# Side-chain swaps in a nanobody against a HigB toxin

The surface this nanobody covers lies near the C-terminus of its target, a type II toxin-antitoxin HigB family toxin from Bacteroidota. There a strand leads into a helical stretch that mixes leucines with charged residues. All structures and binding effects here are predicted by computer rather than measured in a laboratory.

Target sequence: MVIITKGAIHEFVKKYPGAAGPLNDWFKKASQADWKSFASVKSTFNTVDAIGEDRYVFDIGGNNFRLIAMIHFTIRTLYIRAILTHKEYDALSRLKKLTAL

Starting nanobody: QVKLEESGGGLVQAGGSLRLSCAASGSTDTILVVGWFRQAPGKEREFVADILLVADSTYYADSVKGRFTIYRDNYKNTVYLQMNSLKPEDTAVYYCNAYDYETDEQYWGQGTQVTVSS

Predicted starting complex, target first:
């Protein structure tokens, strides 16, 4: 997948250095993948979930972080929309604002 | 505790512009959403716009979409509402609102009056 962009990972890691390993592993796997559908994303990342409006949530570092991506399968492109702590994710979920990311 | 201080309200002719400011102070590390609401006399308070601080994602009420812009200053802990092409129907007290995800509480400013004359 084409990933737009790794800069979001670098910015998040400045604030949360413990996210570097898990996010770099995620980036490597996602960059090397050729996903055709949500089912193929789930084959790569078993815990991925669809949140609506072409947005998907990835678990990063177990229960610590969430990566929100918009995925356009037809052009093999993934847009990193946000990288969050689990508390931030849970709050936006309660507010029904995950699809606004 | 979070304190919100609004400024930039006033009297303007229809078609004019104003910029409202919302300055946040205190324990702001867990503020996730900042927005603007407005209340005209005899009406319920209505949503205008908000911004998600984690991604700078913005959302607007249909009545202001294309005329108002919400944004923040990355250095000043301040959220702005740029209001263009103002109409008499935009006349209201404008309130800043902040949501704290740690306490599950909302904070409100004192309000700033916007009056649009025809």
């Amino acid at each position: 997948m084409v990933i737009i962009t790794k800069g979001a990972i670098h910015e998040f890691v400045k604030k949360y250095p413990g996210a570097a390993g898990p996010l770099n592993d995620w980036f490597k796997k996602a960059s090397q993948a050729d996903w055709k559908s949500f089912a193929s994303v789930k084959s790569t990342f078993n815990t991925v979930d669809a949140i609506g409006e072409d947005r998907y949530v990835f678990d990063i570092g177990g229960n610590n972080f969430r990566l929100i991506a918009m995925i356009h399968f037809t052009i093999r492109t993934l847009y990193i929309r946000a990288i969050l702590t689990h508390k931030e994710y849970d709050a936006l979920s309660r507010l029904k604002k995950l699809t606004a990311l | 505790q979070v304190k919100l201080e609004e400024s930039g309200g006033g009297l303007v002719q229809a078609g004019g512009s104003l910029r409202l400011s919302c300055a946040a102070s205190g324990s702001t590390d867990t503020i996730l959403v900042v927005g603007w609401f407005r209340q005209a006399p005899g009406k319920e308070r209505e949503f205008v716009a908000d911004i998600l601080l984690v991604a700078d994602s913005t959302y607007y009420a249909d009545s202001v979409k294309g005329r108002f812009t919400i944004y923040r200053d990355n250095y000043k802990n301040t959220v702005y509402l740029q209001m263009n092409s103002l109409k008499p129907e935009d006349t209201a007290v404008y309130y800043c609102n902040a949501y704290d995800y740690e306490t599950d509480e909302q904070y409100w400013g004192q309000g700033t009056q916007v009056t649009v004359s025809s």

Numbering runs sequentially along each chain rather than following an antibody scheme. In the binder's first binding loop, CDR1, Leu32 rests against target Glu88, Ala91 and Leu92, and Val33 against target Lys97. In CDR2, Asp50 forms a salt bridge with that lysine, Leu52 and Val54 meet target leucines, and Ser57 hydrogen-bonds to the target's backbone. CDR3 contributes Tyr99, Tyr101 and a salt bridge from Glu102 to target Lys87.

## Leu52Ile + Tyr99His

Would Leu52Ile + Tyr99His make the nanobody bind any differently from the starting design? Yes, it is predicted to bind more strongly, and both swaps carry forward.

Ile52 keeps leucine's contacts with target Leu92 and Lys97 and adds the target's last residue, Leu101. His99 stays against target Leu95 but lacks tyrosine's hydrogen bond to target Arg94. Binder Ser57 also loses its bond to the backbone of target Ala100. Better hydrophobic packing may outweigh those losses, though neither swap can be credited alone.

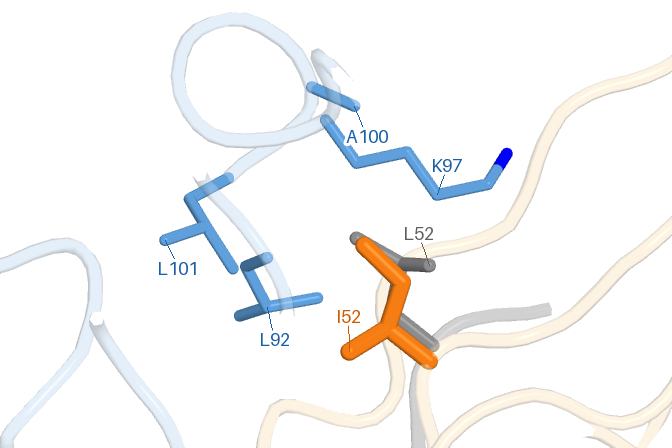
Leu52Ile, with the old side chain gray, the new one orange, and target Leu92, Lys97, Ala100 and Leu101 blue. Each close-up shows one of several predicted models, with close polar atoms joined by dashes; some don't hold up in repeat predictions, and the text doesn't count them.

## Leu32Phe + Ala55Lys

What happens to binding when the binder carries Leu32Phe + Ala55Lys? It probably deteriorates sharply against the best design so far, and the pair is dropped.

Leu32 sits against target Glu88, Ala91 and Leu92, while Ala55 in CDR2 only grazes target Ala82 and Leu101. The candidate cannot be placed reliably, so its contacts are unknown. The ring may crowd the helix, or lysine may bring charge too near nonpolar groups.

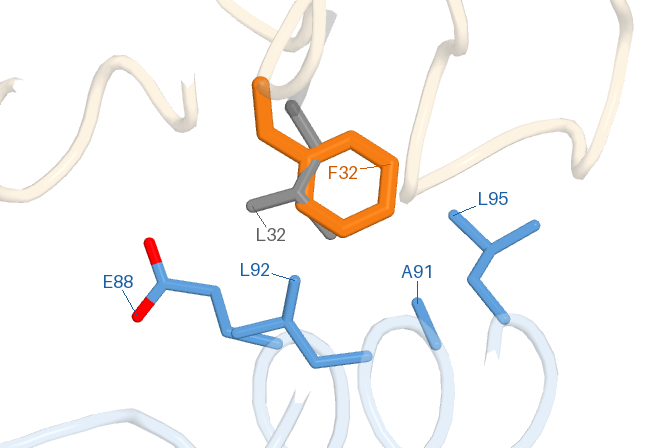
Leu32Phe beside target Glu88, Ala91, Leu92 and Leu95.

## Gln106Trp

How would Gln106Trp change engagement with the target? It is predicted to strengthen engagement, and the swap is kept.

Gln106 in CDR3 has no lasting contact with the target, whereas tryptophan reaches target Leu95, which binder His99 also touches. Covering that leucine with a broad aromatic ring plausibly explains the gain, even though binder Val54 loses a contact with target Glu88.

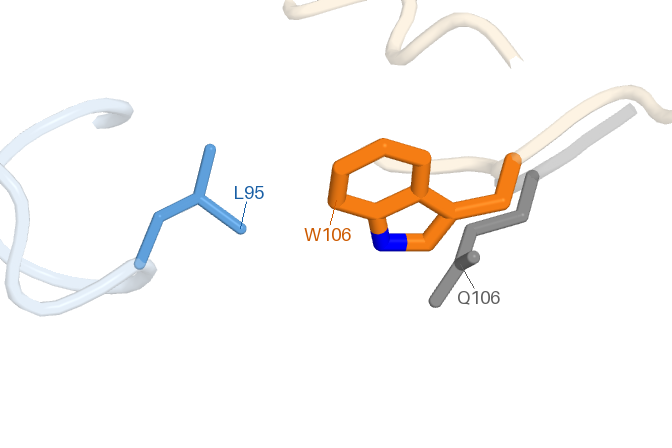
Gln106Trp beside target Leu95.

## Ile52His + Ser57Gly

Does Ile52His + Ser57Gly improve binding? No, predicted binding is far worse, and neither swap is kept.

Ile52 nestles among target Leu92, Lys97 and Leu101, and Ser57 brushes target Ala100 and Leu101. No dependable binding arrangement emerges after the swaps. A polar ring may suit that greasy patch poorly, and glycine may loosen CDR2.

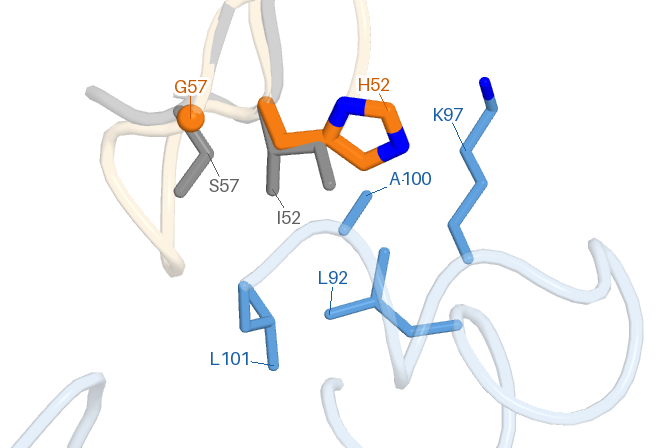
Ile52His + Ser57Gly laid onto the earlier design's pose, with target Leu92, Lys97, Ala100 and Leu101.

## Thr30Ser

Is binding up, down or flat after Thr30Ser? It is predicted to be about flat, so threonine stays.

Neither residue makes steady contact with the target from this CDR1 position, so removing a methyl group presumably changes little at the interface.

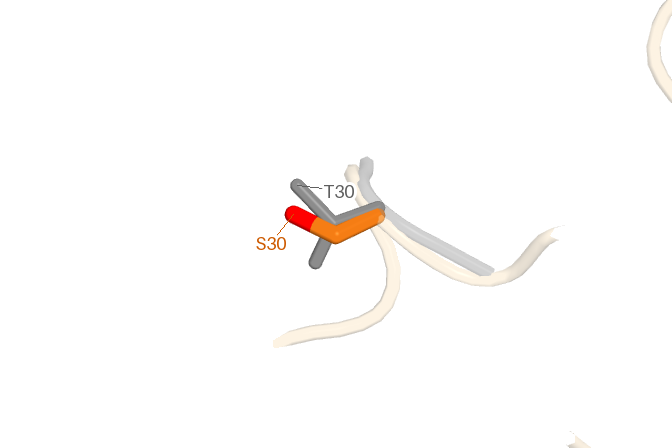
Thr30Ser, with no target residue close enough to draw.

## Tyr101His + Asp104Tyr

What is the verdict on Tyr101His + Asp104Tyr: tighter, looser or the same? Much looser, by prediction, and the pair is set aside.

In CDR3, Tyr101 lies against target Lys87 and Glu88, and Asp104 forms a salt bridge with target Arg94. The candidate's placement is uncertain. Tyrosine cannot replace aspartate's charge, and histidine offers less nonpolar surface than tyrosine, so either swap could be responsible.

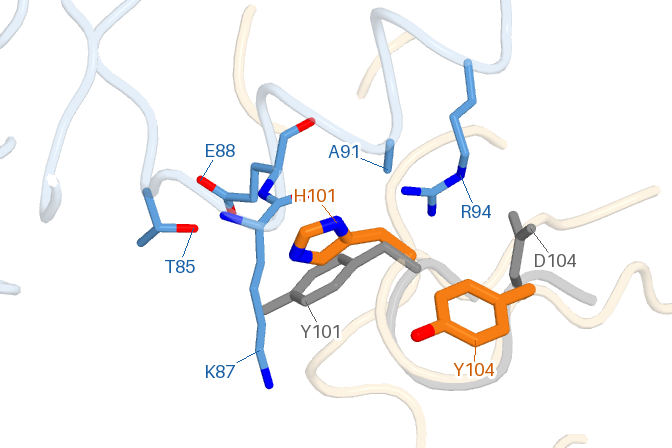
Tyr101His + Asp104Tyr laid onto the earlier design's pose, near target Lys87, Glu88 and Arg94.

## Tyr101Arg

Would Tyr101Arg leave binding any different from that of the best design so far? Yes, it is expected to be much weaker, so tyrosine stays.

Tyrosine touches both Lys87 and Glu88 of the target, while arginine retains only Glu88. Pairing arginine with a glutamate looks attractive, but no salt bridge appears, and the neighboring lysine may repel the added positive charge.

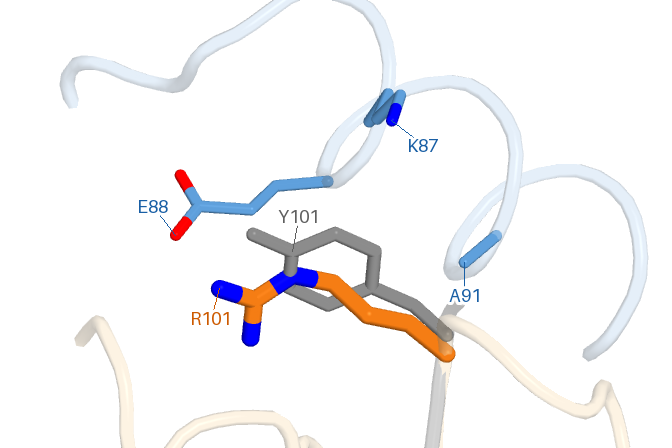
Tyr101Arg beside target Lys87, Glu88 and Ala91.

## Val54Met + His99Arg

What happens to binding with Val54Met + His99Arg? It probably deteriorates greatly, and both swaps are discarded.

Val54 meets target Leu84 and His99 meets target Leu95, but the candidate finds no convincing position on the toxin. Methionine may be too long for valine's place, or a flexible, charged arginine may cover a leucine less well than a ring does.

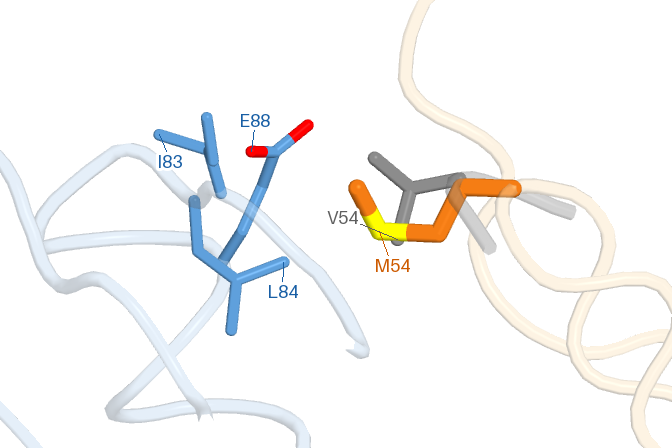
Val54Met beside target Ile83, Leu84 and Glu88.

## Ser57Ala + Tyr101Met

How would Ser57Ala + Tyr101Met change engagement? Modelled engagement strengthens, and this candidate becomes the best design so far.

Where serine only skims the target's tail, Ala57 settles against target Leu101. Binder Met101 preserves tyrosine's contacts with target Lys87 and Glu88, and binder Val54 regains Glu88. A methyl group suits a leucine neighbor, and methionine can lie along the carbon stems of charged side chains, so either swap or both may help.

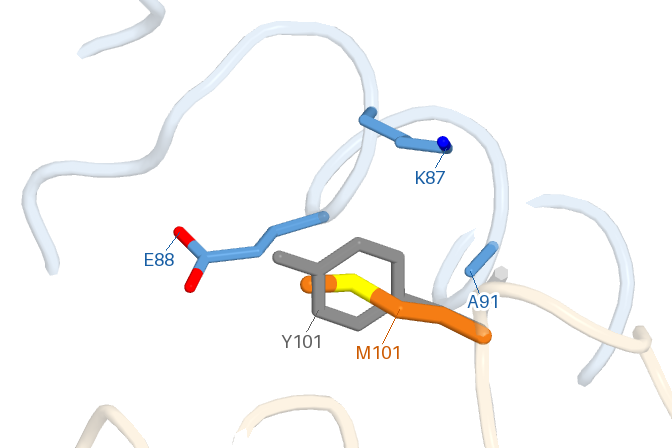
Tyr101Met beside target Lys87, Glu88 and Ala91.

## Ile52Trp

Does Ile52Trp improve binding? No, it makes computed binding far worse, and isoleucine stays.

Isoleucine fits among target Leu92, Lys97 and Leu101, whereas the tryptophan candidate has no trustworthy bound structure. Both residues are hydrophobic, so the likely problem is size or shape: the double ring may need more room than this site offers.

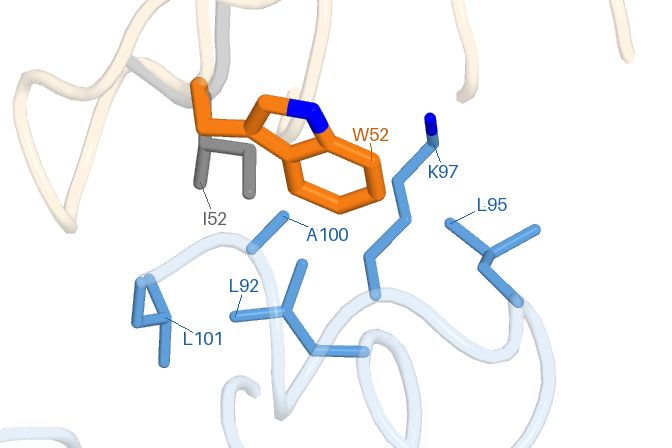
Ile52Trp laid onto the earlier design's pose, near target Leu92, Leu95, Lys97 and Leu101.

## Thr30Ser + His99Tyr

Up, down or flat: where does binding go after Thr30Ser + His99Tyr? The prediction is roughly flat, and neither swap is adopted.

Binder position 30 still has no stable contact. Tyr99 touches target Leu95 as histidine does and restores the hydrogen bond to target Arg94, while binder Leu32 loses target Ala91. These changes may offset each other, and either ring seems acceptable at position 99.

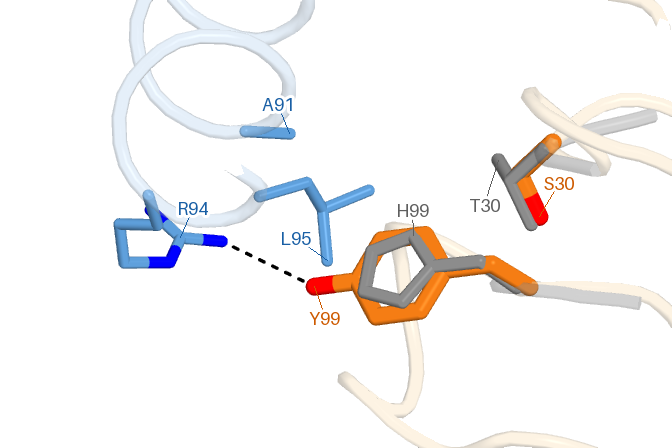
Thr30Ser + His99Tyr, with target Ala91, Arg94 and Leu95.

## His99Ile

Is binding tighter, looser or the same with His99Ile? It is predicted to be much looser, so histidine remains.

Isoleucine still touches target Leu95, but binder Trp106 no longer does. A flat ring at position 99, whether histidine or tyrosine, may let the tryptophan share that leucine in a way that a branched side chain does not.

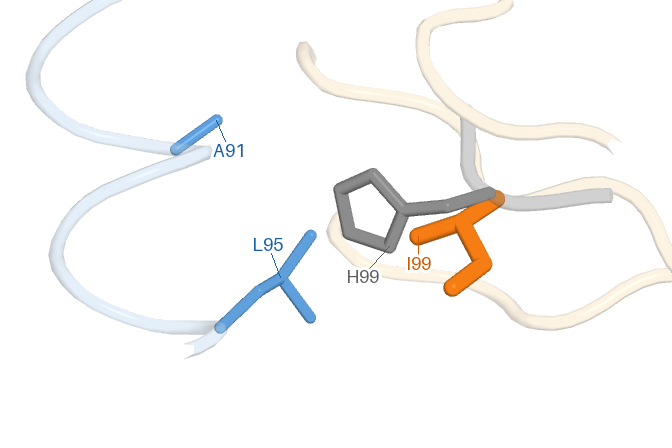
His99Ile beside target Ala91 and Leu95.

## Leu32Gly

Would Leu32Gly make the nanobody bind any differently? Yes, far more weakly in the prediction, and leucine is retained.

Glycine gives up leucine's contacts with target Glu88, Ala91 and Leu92. Binder Met101 shifts from target Lys87 to Ala91 and Leu92, binder Glu102 gains packing against Lys87, and binder Val54 loses Glu88. Methionine seems to move toward the vacancy without making up for the missing side chain.

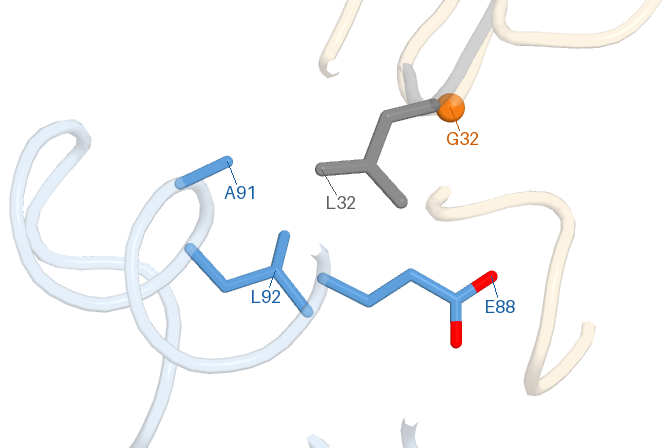
Leu32Gly beside target Glu88, Ala91 and Leu92.

## Val54Gln + Ala57Trp

What becomes of binding when the binder carries Val54Gln + Ala57Trp? It probably falls steeply, and the pair is dropped.

Val54 contacts target Leu84 and Glu88, and Ala57 contacts target Leu101. How the candidate would sit is unclear. Glutamine brings a polar amide to a partly nonpolar spot and tryptophan adds considerable bulk, either of which could dislodge CDR2.

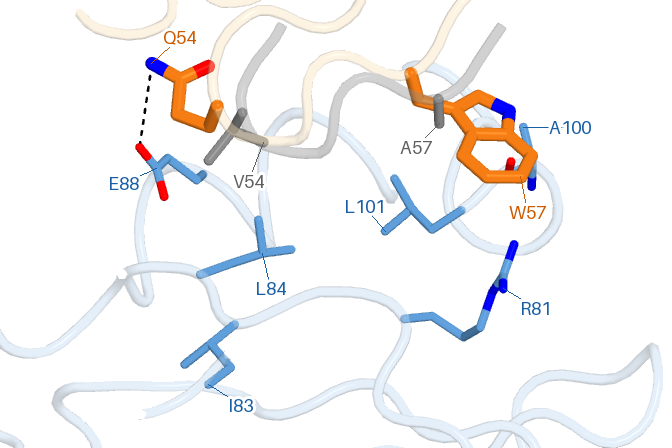
Val54Gln + Ala57Trp, with target residues including Leu84, Glu88, Ala100 and Leu101.

## Val54Ile + Ala57Leu

How would Val54Ile + Ala57Leu change engagement? It weakens predicted engagement greatly, so valine and alanine stay.

Ile54 still meets target Leu84 and Glu88, and Leu57 still meets target Leu101, so the contacts do not explain the result. Both side chains grow, which makes crowding a possibility.

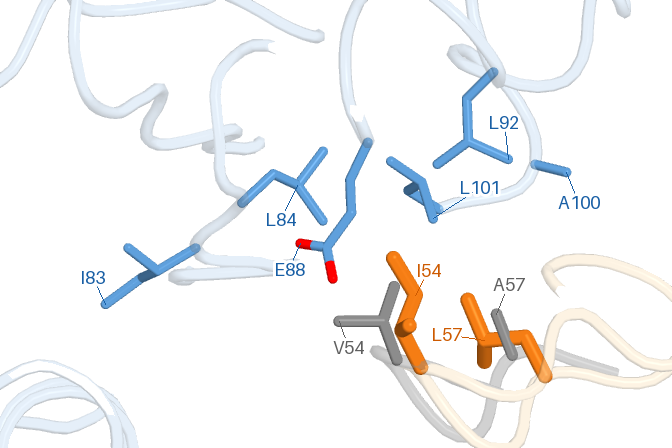
Val54Ile + Ala57Leu, with target residues including Leu84, Glu88, Leu92 and Leu101.

## Ile52Thr + Met101Ala

Does Ile52Thr + Met101Ala improve binding? No, modelled binding is much worse, and neither swap carries forward.

Thr52 keeps target Leu92 but loses target Lys97 and Leu101, while binder Ala101 keeps target Glu88 but loses Lys87. Binder Leu32, Val54 and His99 also lose target Ala91, Glu88 and Leu95, respectively. The smaller side chains appear to thin the packing widely, which a new backbone hydrogen bond between binder Asp29 and target Lys15 does not offset.

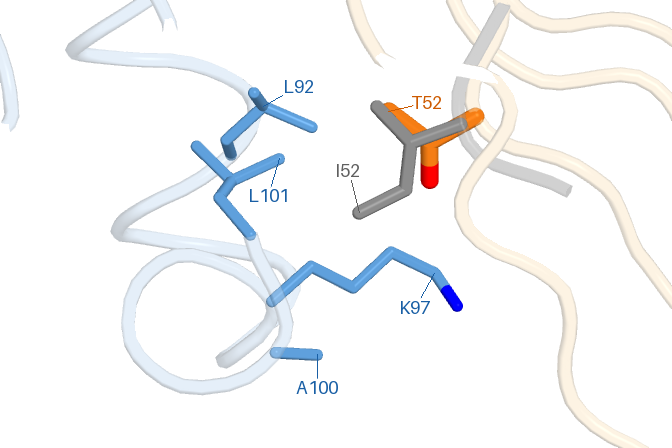
Ile52Thr beside target Leu92, Lys97, Ala100 and Leu101.

## Asp50Ser + Ile52Trp

Is binding up, down or flat after Asp50Ser + Ile52Trp? Far down, by prediction, and the best design so far stands.

Asp50 pairs with the charge of target Lys97, while Ile52 touches that lysine and target Leu92 and Leu101. The candidate cannot be positioned with confidence. Serine cannot form the salt bridge, but Ile52Trp alone is already very damaging, so the cost of losing aspartate is unknown.

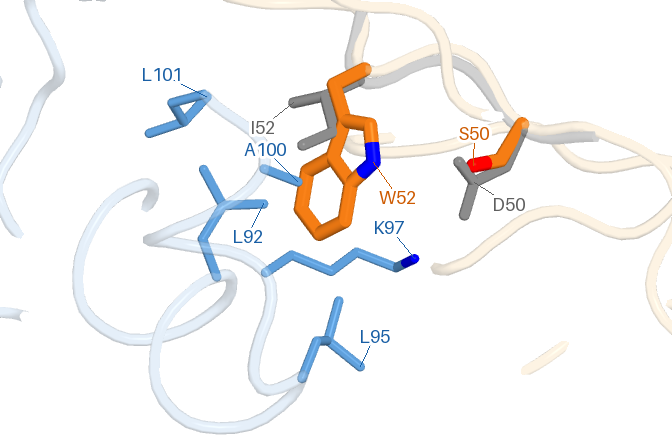
Asp50Ser + Ile52Trp laid onto the earlier design's pose, near target Leu92, Leu95, Lys97 and Leu101.

## Leu52Ile + Ser57Ala + Tyr99His + Tyr101Met + Gln106Trp

These swaps together make the best design overall. It is predicted to bind far better than the starting nanobody, with moderate confidence in the modelled interface.

Final sequence: QVKLEESGGGLVQAGGSLRLSCAASGSTDTILVVGWFRQAPGKEREFVADIILVADATYYADSVKGRFTIYRDNYKNTVYLQMNSLKPEDTAVYYCNAHDMETDEWYWGQGTQVTVSS

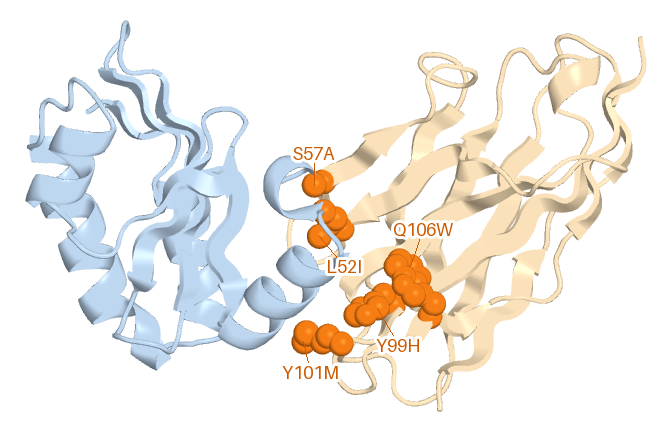
The whole final complex, with the target pale blue, the binder pale orange and the side chains that differ from the start as orange spheres.

What does this target want from a binder? The predictions favor closely fitted nonpolar side chains over its leucines. Binder Leu32 and a medium-sized Ile52 cover target Leu92, with Ile52 also reaching target Lys97 and Leu101. Compact Val54 and Ala57 meet target Leu84 and Leu101. Target Leu95 is best served by tryptophan at binder position 106 together with histidine or tyrosine at 99.

Along target Lys87 and Glu88, the predictions favor a sizeable, uncharged side chain at binder position 101, such as methionine. Binder Asp50, Glu102 and Asp104 pair with target Lys97, Lys87 and Arg94, so acids look appropriate there, although no candidate isolates their value.

The clearest things to avoid in the binder are glycine at 32, tryptophan at 52, isoleucine at 99 and arginine at 101. Paired swaps also argue, less directly, against polar residues at 52 and larger ones at 54 and 57. Added bulk is favored at 106, where it creates a contact, while positions already touching the target seem to reward a close match in size and shape.